The target was the addiction module toxin RelE from Campylobacterales: MIYELSVKEEVENDLSKLSFSQRLLVFKQFKKIQKSPELGQLLGNKSGLNLSGYRKMYVDKKKIRIVYHIIEERIVVEVVAVGKRNDMEVYKKASERR

The starting nanobody, numbered sequentially along its chain, was: EVQLVESGGGLVQPGGSLRLSCAASGFISSIRSLGWFRQAPGQEREFVALIFSSGSITDYSDSARGRFTISRDNAKNTVYLQMNSLKPEDTGVYFCAASRRLFALGPSDYDYWGQGTQVTVSS

Co-folded model of the target and the binder:
């Protein structure tokens, strides 16, 4: 089963901060998420940010993190944030966009 | 339920320019990205350019970068491909495509397709 991919509007701004080559890597990972969304690492409470039920995957040698969740009743995966791995900003954005 | 109609193709000499248009109609509010593909005889469709429906991002294939420009006119629901410095290897049928997704790695990423417009670059 291949899930439909939904990308929150705010993620467009996240993507605009990446280079073209980085966006291509993110797009390739979106296909993997659609095909095997359960392979992403489950998140929980991250430093006071409740991301229970959300998952992450990485691209670009783990420099970029994609945060998403699965909406099983609609067979949809929804990407809520994309950003550099080396700070908590992507998790803060994902928590705010829930 | 989305219809795409291309126009603007034709015969042009090497070094010339063409502007392709893609008029979108139907349930276009669901579209997150639009793109152009091209297909030479006996070849697979290849990505040329994409634009997010918001207009925030454009991306190009290596062969198109620096020579082609994708743009859009929201009032007319029309996407354009300005093609400059055309070469014989740009010859092919150019297809407009639309997707409910933001990404465009290949033809399978697009949900709706136009019928194509022929571009021929020849001396």
């Amino acid at each position: 089963m291949i899930y439909e991919l939904s990308v929150k509007e705010e993620v467009e701004n996240d993507l605009s901060k990446l280079s073209f080559s980085q966006r291509l890597l993110v797009f390739k990972q979106f296909k993997k998420i659609q095909k095997s969304p359960e392979l992403g690492q489950l998140l929980g409470n991250k430093s006071g940010l409740n991301l229970s039920g959300y998952r992450k995957m990485y691209v670009d040698k783990k420099k970029i993190r994609i945060v998403y969740h699965i909406i099983e009743e609609r067979i949809v995966v929804e990407v809520v944030a994309v950003g550099k791995r080396n700070d908590m900003e992507v998790y803060k954005k994902a928590s705010e966009r829930r | 339920e989305v219809q795409l109609v291309e126009s603007g193709g034709g015969l042009v000499q090497p070094g010339g320019s063409l502007r392709l248009s893609c008029a979108a109609s139907g349930f276009i509010s669901s579209i997150r990205s639009l793109g152009w593909f091209r297909q030479a005889p006996g070849q697979e469709r290849e990505f040329v350019a994409l634009i997010f429906s918001s207009g925030s991002i454009t991306d190009y294939s290596d062969s198109a970068r620096g020579r082609f420009t994708i743009s859009r006119d929201n009032a007319k629901n029309t996407v354009y491909l300005q093609m400059n410095s055309l070469k014989p290897e740009d010859t092919g049928v150019y297809f407009c495509a639309a997707s409910r997704r933001l990404f465009a790695l290949g033809p399978s990423d697009y949900d709706y397709w136009g019928q194509g417009t022929q571009v021929t670059v020849s001396s």

All structures and binding outcomes here were predicted by computer, not measured.

The first mutant was S54H+R101W. The binder's S54, in CDR2, had hydrogen-bonded to target E12, while R101, in CDR3, grazed target L5 and Q34. For this pair, predicted binding worsened, and the starting design remained the current lead. No reliable pose emerged. Losing the serine's hydrogen bond may have mattered, but so may the bulky tryptophan.

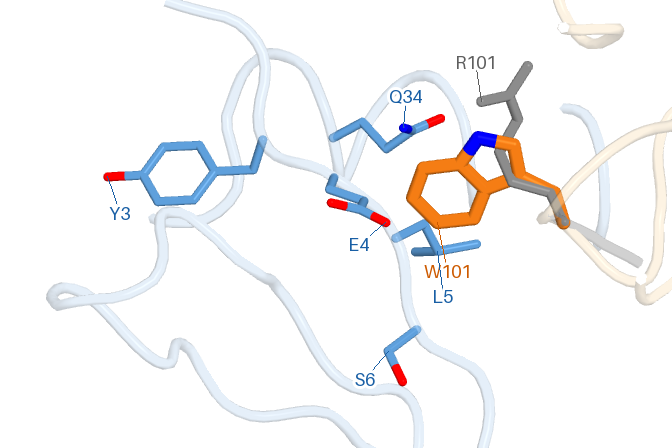
R101W is overlaid on the earlier pose near target E4, L5 and Q34, with the old side chain gray, the new one orange and target residues blue. These views use one predicted model apiece and draw its polar contacts as dashes; the discussion ignores those that don't recur across predictions.

In D59N+F103Y, the CDR2 aspartate had touched target F20 and formed a salt bridge with R23, and the CDR3 phenylalanine had rested against target L5, F27 and F30. The model suggested that recognition was about the same, so neither mutation was kept. N59 still met F20 and now hydrogen-bonded to R23. Y103 retained the ring's contacts, reached target K31 and hydrogen-bonded to Q34, perhaps offsetting the lost salt bridge.

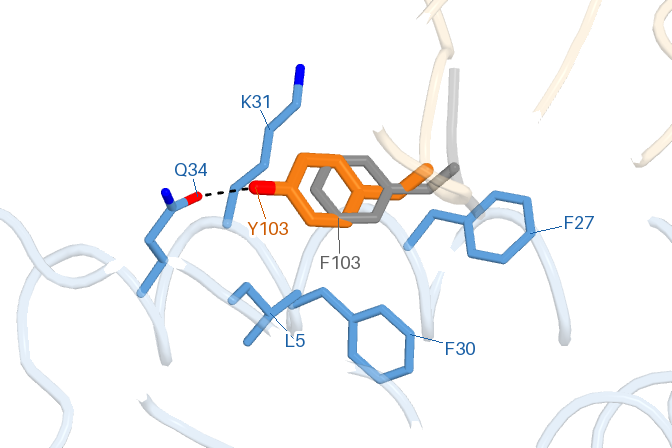
F103Y is shown among target L5, F27, F30, K31 and Q34.

S54G+D109Y replaced the serine bonded to target E12 and a CDR3 aspartate salt-bridged to target K31. With these mutations, the complex was expected to form less readily. The binder could not be placed with confidence, and either polar contact might have been missed.

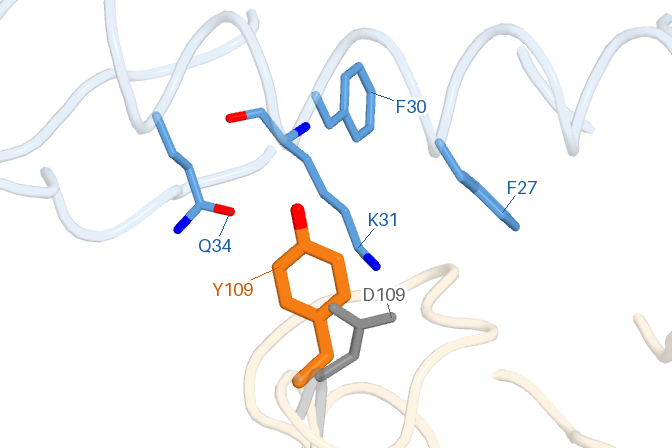
D109Y is overlaid on the earlier pose beside target F27, F30, K31 and Q34.

Next came I57M+L102V. In CDR2, I57 had lain against target L15, S16 and R23, and in CDR3, L102 had met target V7 and E12. Predicted affinity was roughly maintained, and the lead stood. Both new residues kept those partners, suggesting some tolerance for hydrophobic swaps, although binder F52 lost touch with target L15 and F27.

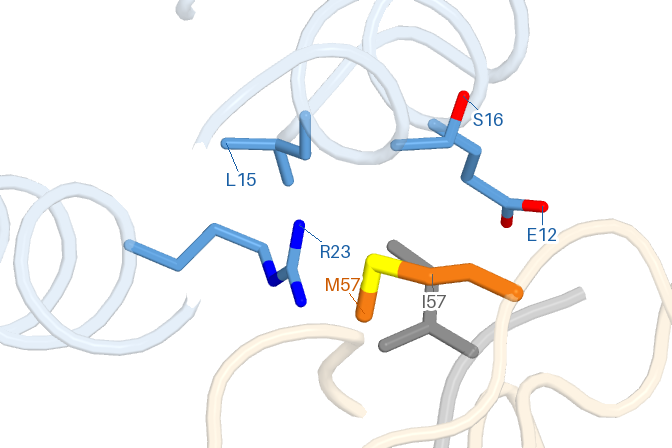
I57M appears with target E12, L15, S16 and R23.

R100K changed a CDR3 residue that had no lasting contact with the target. Here, predicted binding held, and the mutation was not adopted. The lysine found no steady partner either, which probably explained the small effect, though binder F52 again lost target F27.

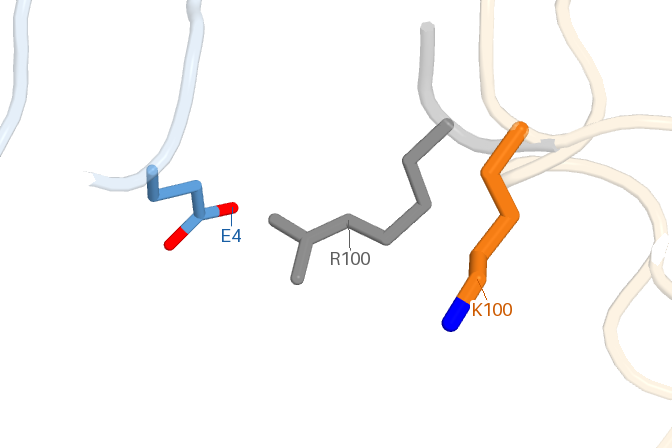
R100K is shown near target E4.

L105D+D109Y altered two CDR3 residues, the leucine resting on target L24 and F27 and the aspartate paired with target K31. The model indicated that this hindered recognition, and it offered no dependable pose. A charge against hydrophobic residues was plausibly costly, but D109Y had now appeared in two poorer mutants and could also have been responsible.

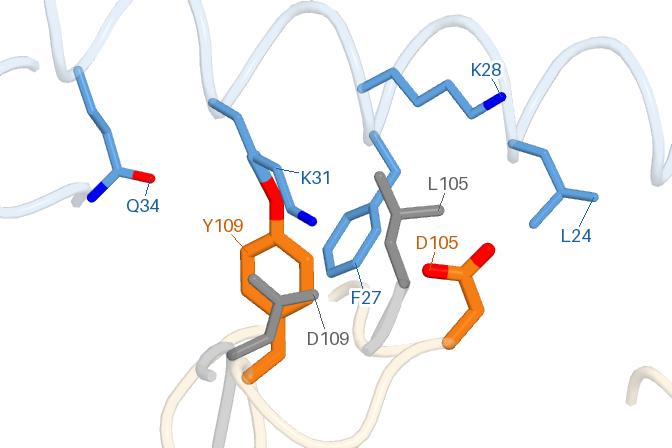
L105D+D109Y is overlaid on the earlier pose near target L24, F27 and K31.

In G55T+D109Q, the CDR2 glycine had lacked any steady target contact, while the aspartate had made that same salt bridge to K31. With this pair, the complex was predicted to form far more readily, and the mutant became the current lead.

The pose shifted. T55 nestled against target E12 and hydrogen-bonded to it through both backbone and side chain, while Q109 met target E4 and bonded to the backbone of L5, in a strand. The binder's R32 left target V7 and E12 for a salt bridge with E9, and target F27 gained binder I57 and D59 as partners while losing F52. The new hydrogen bonds probably anchored this arrangement, though neither mutation was tested alone.

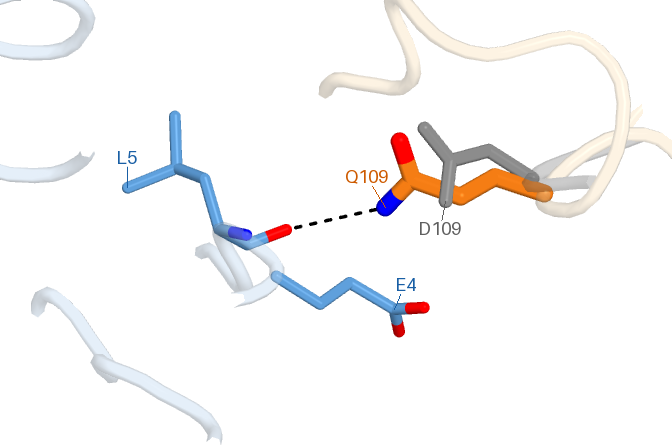
D109Q appears beside target E4 and L5, with the old binder overlaid on the new pose.

On that background, R32V+F103H replaced the CDR1 arginine paired with target E9 and the ring lying against target L5, V7, F27 and F30. Computed affinity fell sharply, with no trustworthy pose. Removing a salt bridge and putting a more polar ring on a hydrophobic patch could each have contributed.

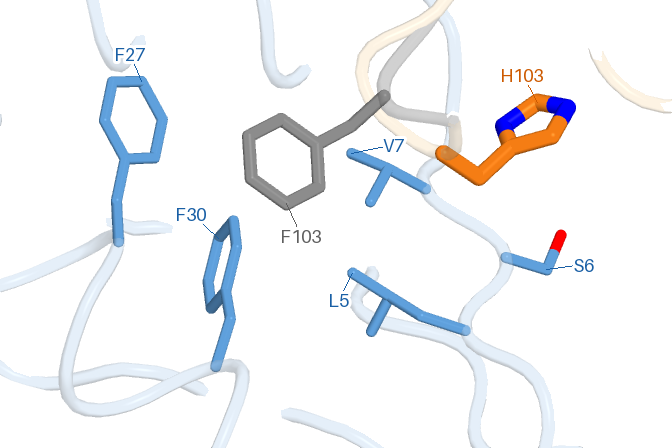
F103H is shown with target L5, V7, F27 and F30.

R32P changed only the arginine that touched and charge-paired with target E9. For this single mutation, predicted binding worsened greatly. Proline made no stable contact, and the pose moved. Binder F52 lost target E12 and L15, and T55 lost its backbone bond to E12, while fresh contacts formed with target R23, L24 and F27. The missing charge, proline's constraint on the loop, or both may have been the cause.

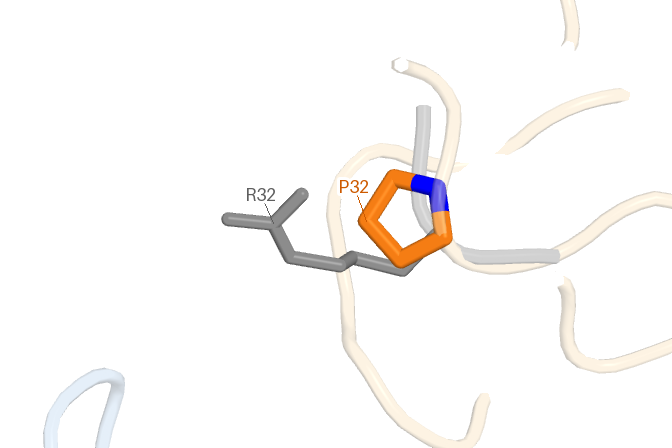
R32P is shown with the old binder overlaid on the new pose and no target residue near enough to draw.

S54E+T55I replaced a serine that now only brushed target E12 and the threonine hydrogen-bonded to it. The model suggested that recognition was severely hindered, and it settled on no clear pose. Isoleucine lacked threonine's hydroxyl, and a glutamate near E12 might have been repelled.

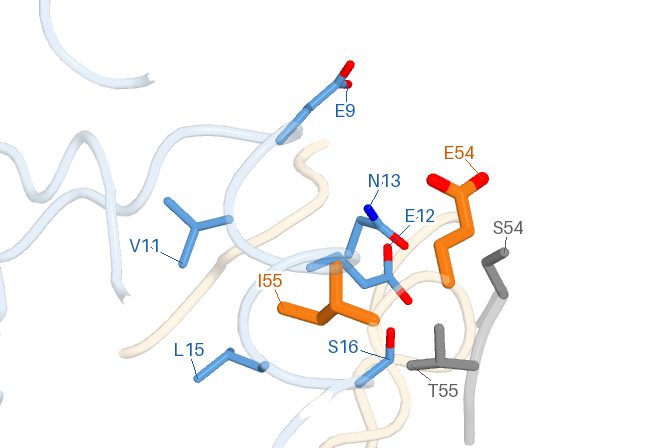
S54E+T55I is overlaid on the earlier pose near target E9, E12, L15 and S16.

I57R changed the isoleucine seated against target L15, S16, R23 and F27. With arginine there, the complex was expected to form far less readily. No convincing pose was found. Since methionine had been tolerated in an earlier pair, the likely trouble was a positive charge on a largely hydrophobic surface beside target R23.

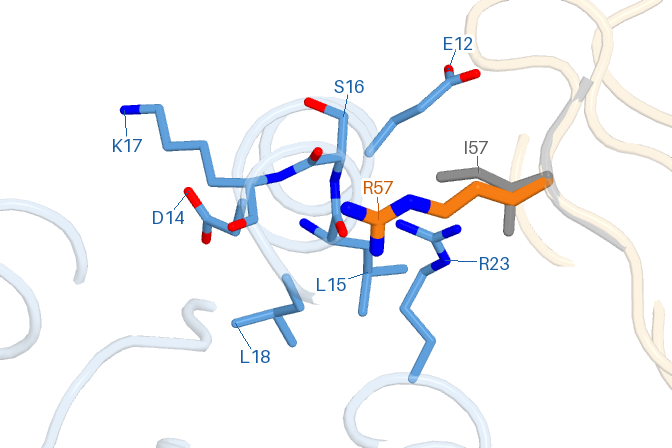
I57R is overlaid on the earlier pose near target L15, S16 and R23.

S54K+T58A involved two peripheral CDR2 residues, which had lightly touched target E12 and F27, respectively. Predicted affinity increased, and both mutations entered the current lead. The new residues made the same glancing contacts, which left the gain unexplained. Lysine might have been drawn toward the acidic E12, but its effect could not be separated from alanine's.

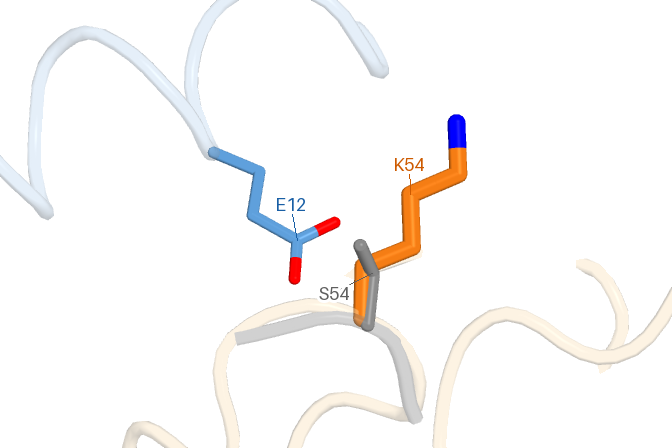
S54K is shown beside target E12.

F52M replaced a CDR2 ring that, in this lead, leaned on target E12, L15 and F27. In this case, modelled binding held, and the lead kept phenylalanine. Methionine reached the same residues, suggesting that hydrophobic bulk mattered more than aromaticity.

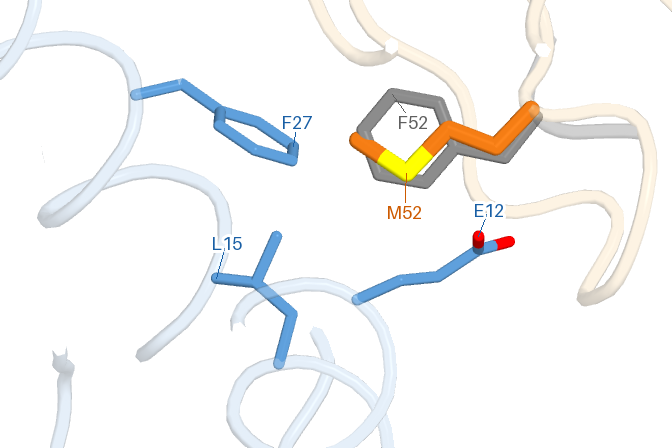
F52M appears with target E12, L15 and F27.

T55A+Q109M changed the threonine bonded to target E12 and the glutamine that touched target E4 and bonded to the L5 backbone. The model pointed to much poorer recognition. A55 kept its packing and backbone bond, and M109 still touched E4, but both side-chain hydrogen bonds vanished. Binder I57 also lost target S16, and binder R101 lost a salt bridge with target E4 and came near the similarly charged target R74. Packing alone apparently could not replace the polar bonds, though each mutation's share was unknown.

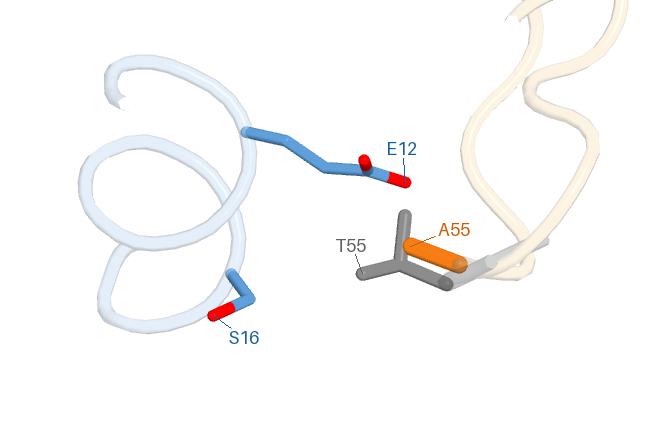
T55A is shown with target E12 and S16.

L105R replaced the leucine that now rested against target K31. With this change, the complex was predicted to form less readily. The arginine put a positive charge beside that lysine, and binder D59 lost its salt bridge to K31, so repulsion was a likely cause.

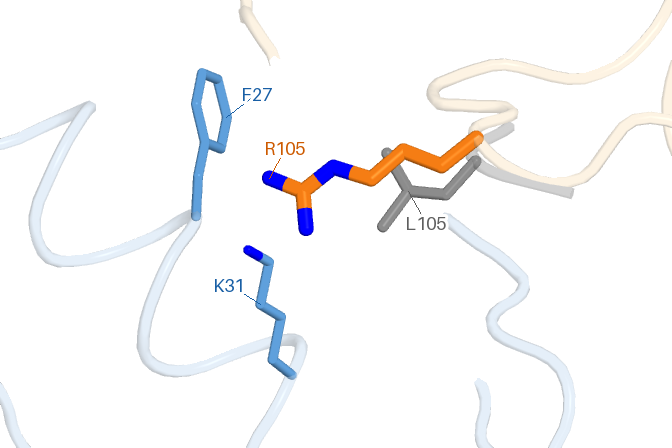
L105R appears near target F27 and K31.

F103Y then returned on its own, at the ring contacting target L5, V7, F27 and F30. Computed affinity increased, making this mutant the current lead. Tyrosine touched the same residues, so the contacts did not reveal why. Its earlier, neutral showing had come in a different pose and alongside D59N, either of which might have hidden a benefit.

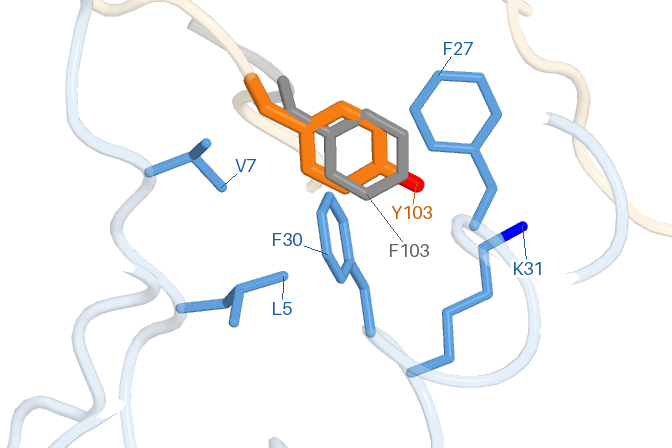
F103Y is shown among target L5, V7, F27, F30 and K31.

F52G+Y103T exchanged two aromatic residues, one against target E12, L15 and F27, the other against target L5, V7, F27 and F30. For this combination, predicted binding worsened greatly, and no pose could be assigned reliably. The small replacements probably left too much hydrophobic surface uncovered.

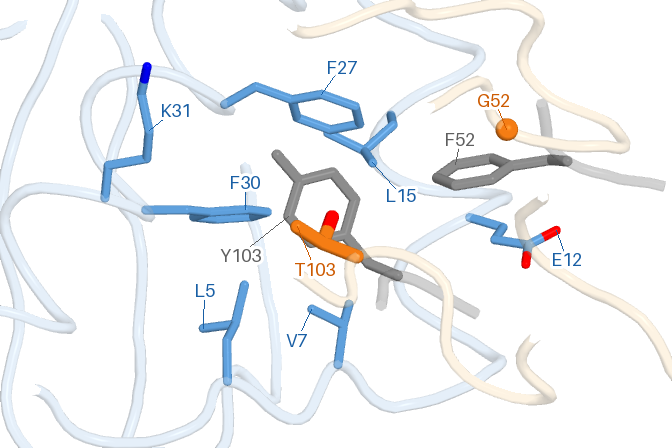
F52G+Y103T appears with target L5, V7, E12, L15, F27 and F30.

The best design therefore carried S54K+G55T+T58A+F103Y+D109Q. It had a confidently modelled interface and was predicted to bind far better than the start.

Its sequence was: EVQLVESGGGLVQPGGSLRLSCAASGFISSIRSLGWFRQAPGQEREFVALIFSKTSIADYSDSARGRFTISRDNAKNTVYLQMNSLKPEDTGVYFCAASRRLYALGPSQYDYWGQGTQVTVSS

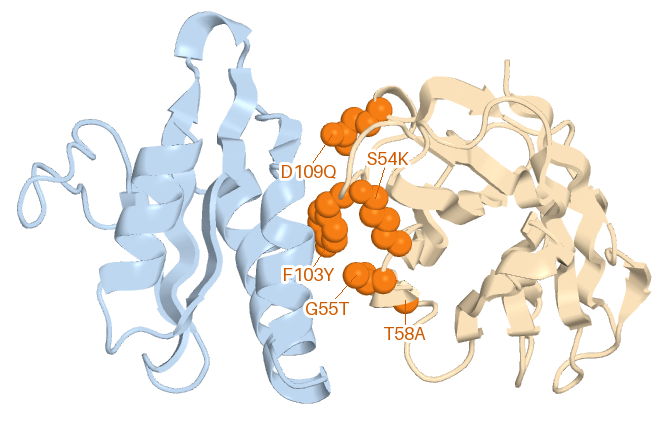
The final complex is shown with the target pale blue, the binder pale orange and side chains that differ from the start as orange spheres.

Overall, the predictions favored a binder that covered RelE's hydrophobic patch and met the polar groups around it. That meant an aromatic residue at binder position 103, preferably tyrosine in the final pose, against target L5, V7, F27 and F30. It also meant sizeable hydrophobic residues at 52 and 57 against target L15 and F27. Around them, the favored design placed threonine at 55 to hydrogen-bond with target E12, glutamine at 109 to reach the target's L5 backbone, and arginine at 32 to pair with target E9. Binder D59 and R101 added salt bridges to target K31 and E4, and lysine at 54 with alanine at 58 helped as a pair.

The predictions argued against arginine at 57 or 105, near the target's own positive charges, and against proline at 32. On the evidence of paired mutations, they also disfavored shrinking both 52 and 103, or removing the hydrogen-bonding side chains from both 55 and 109.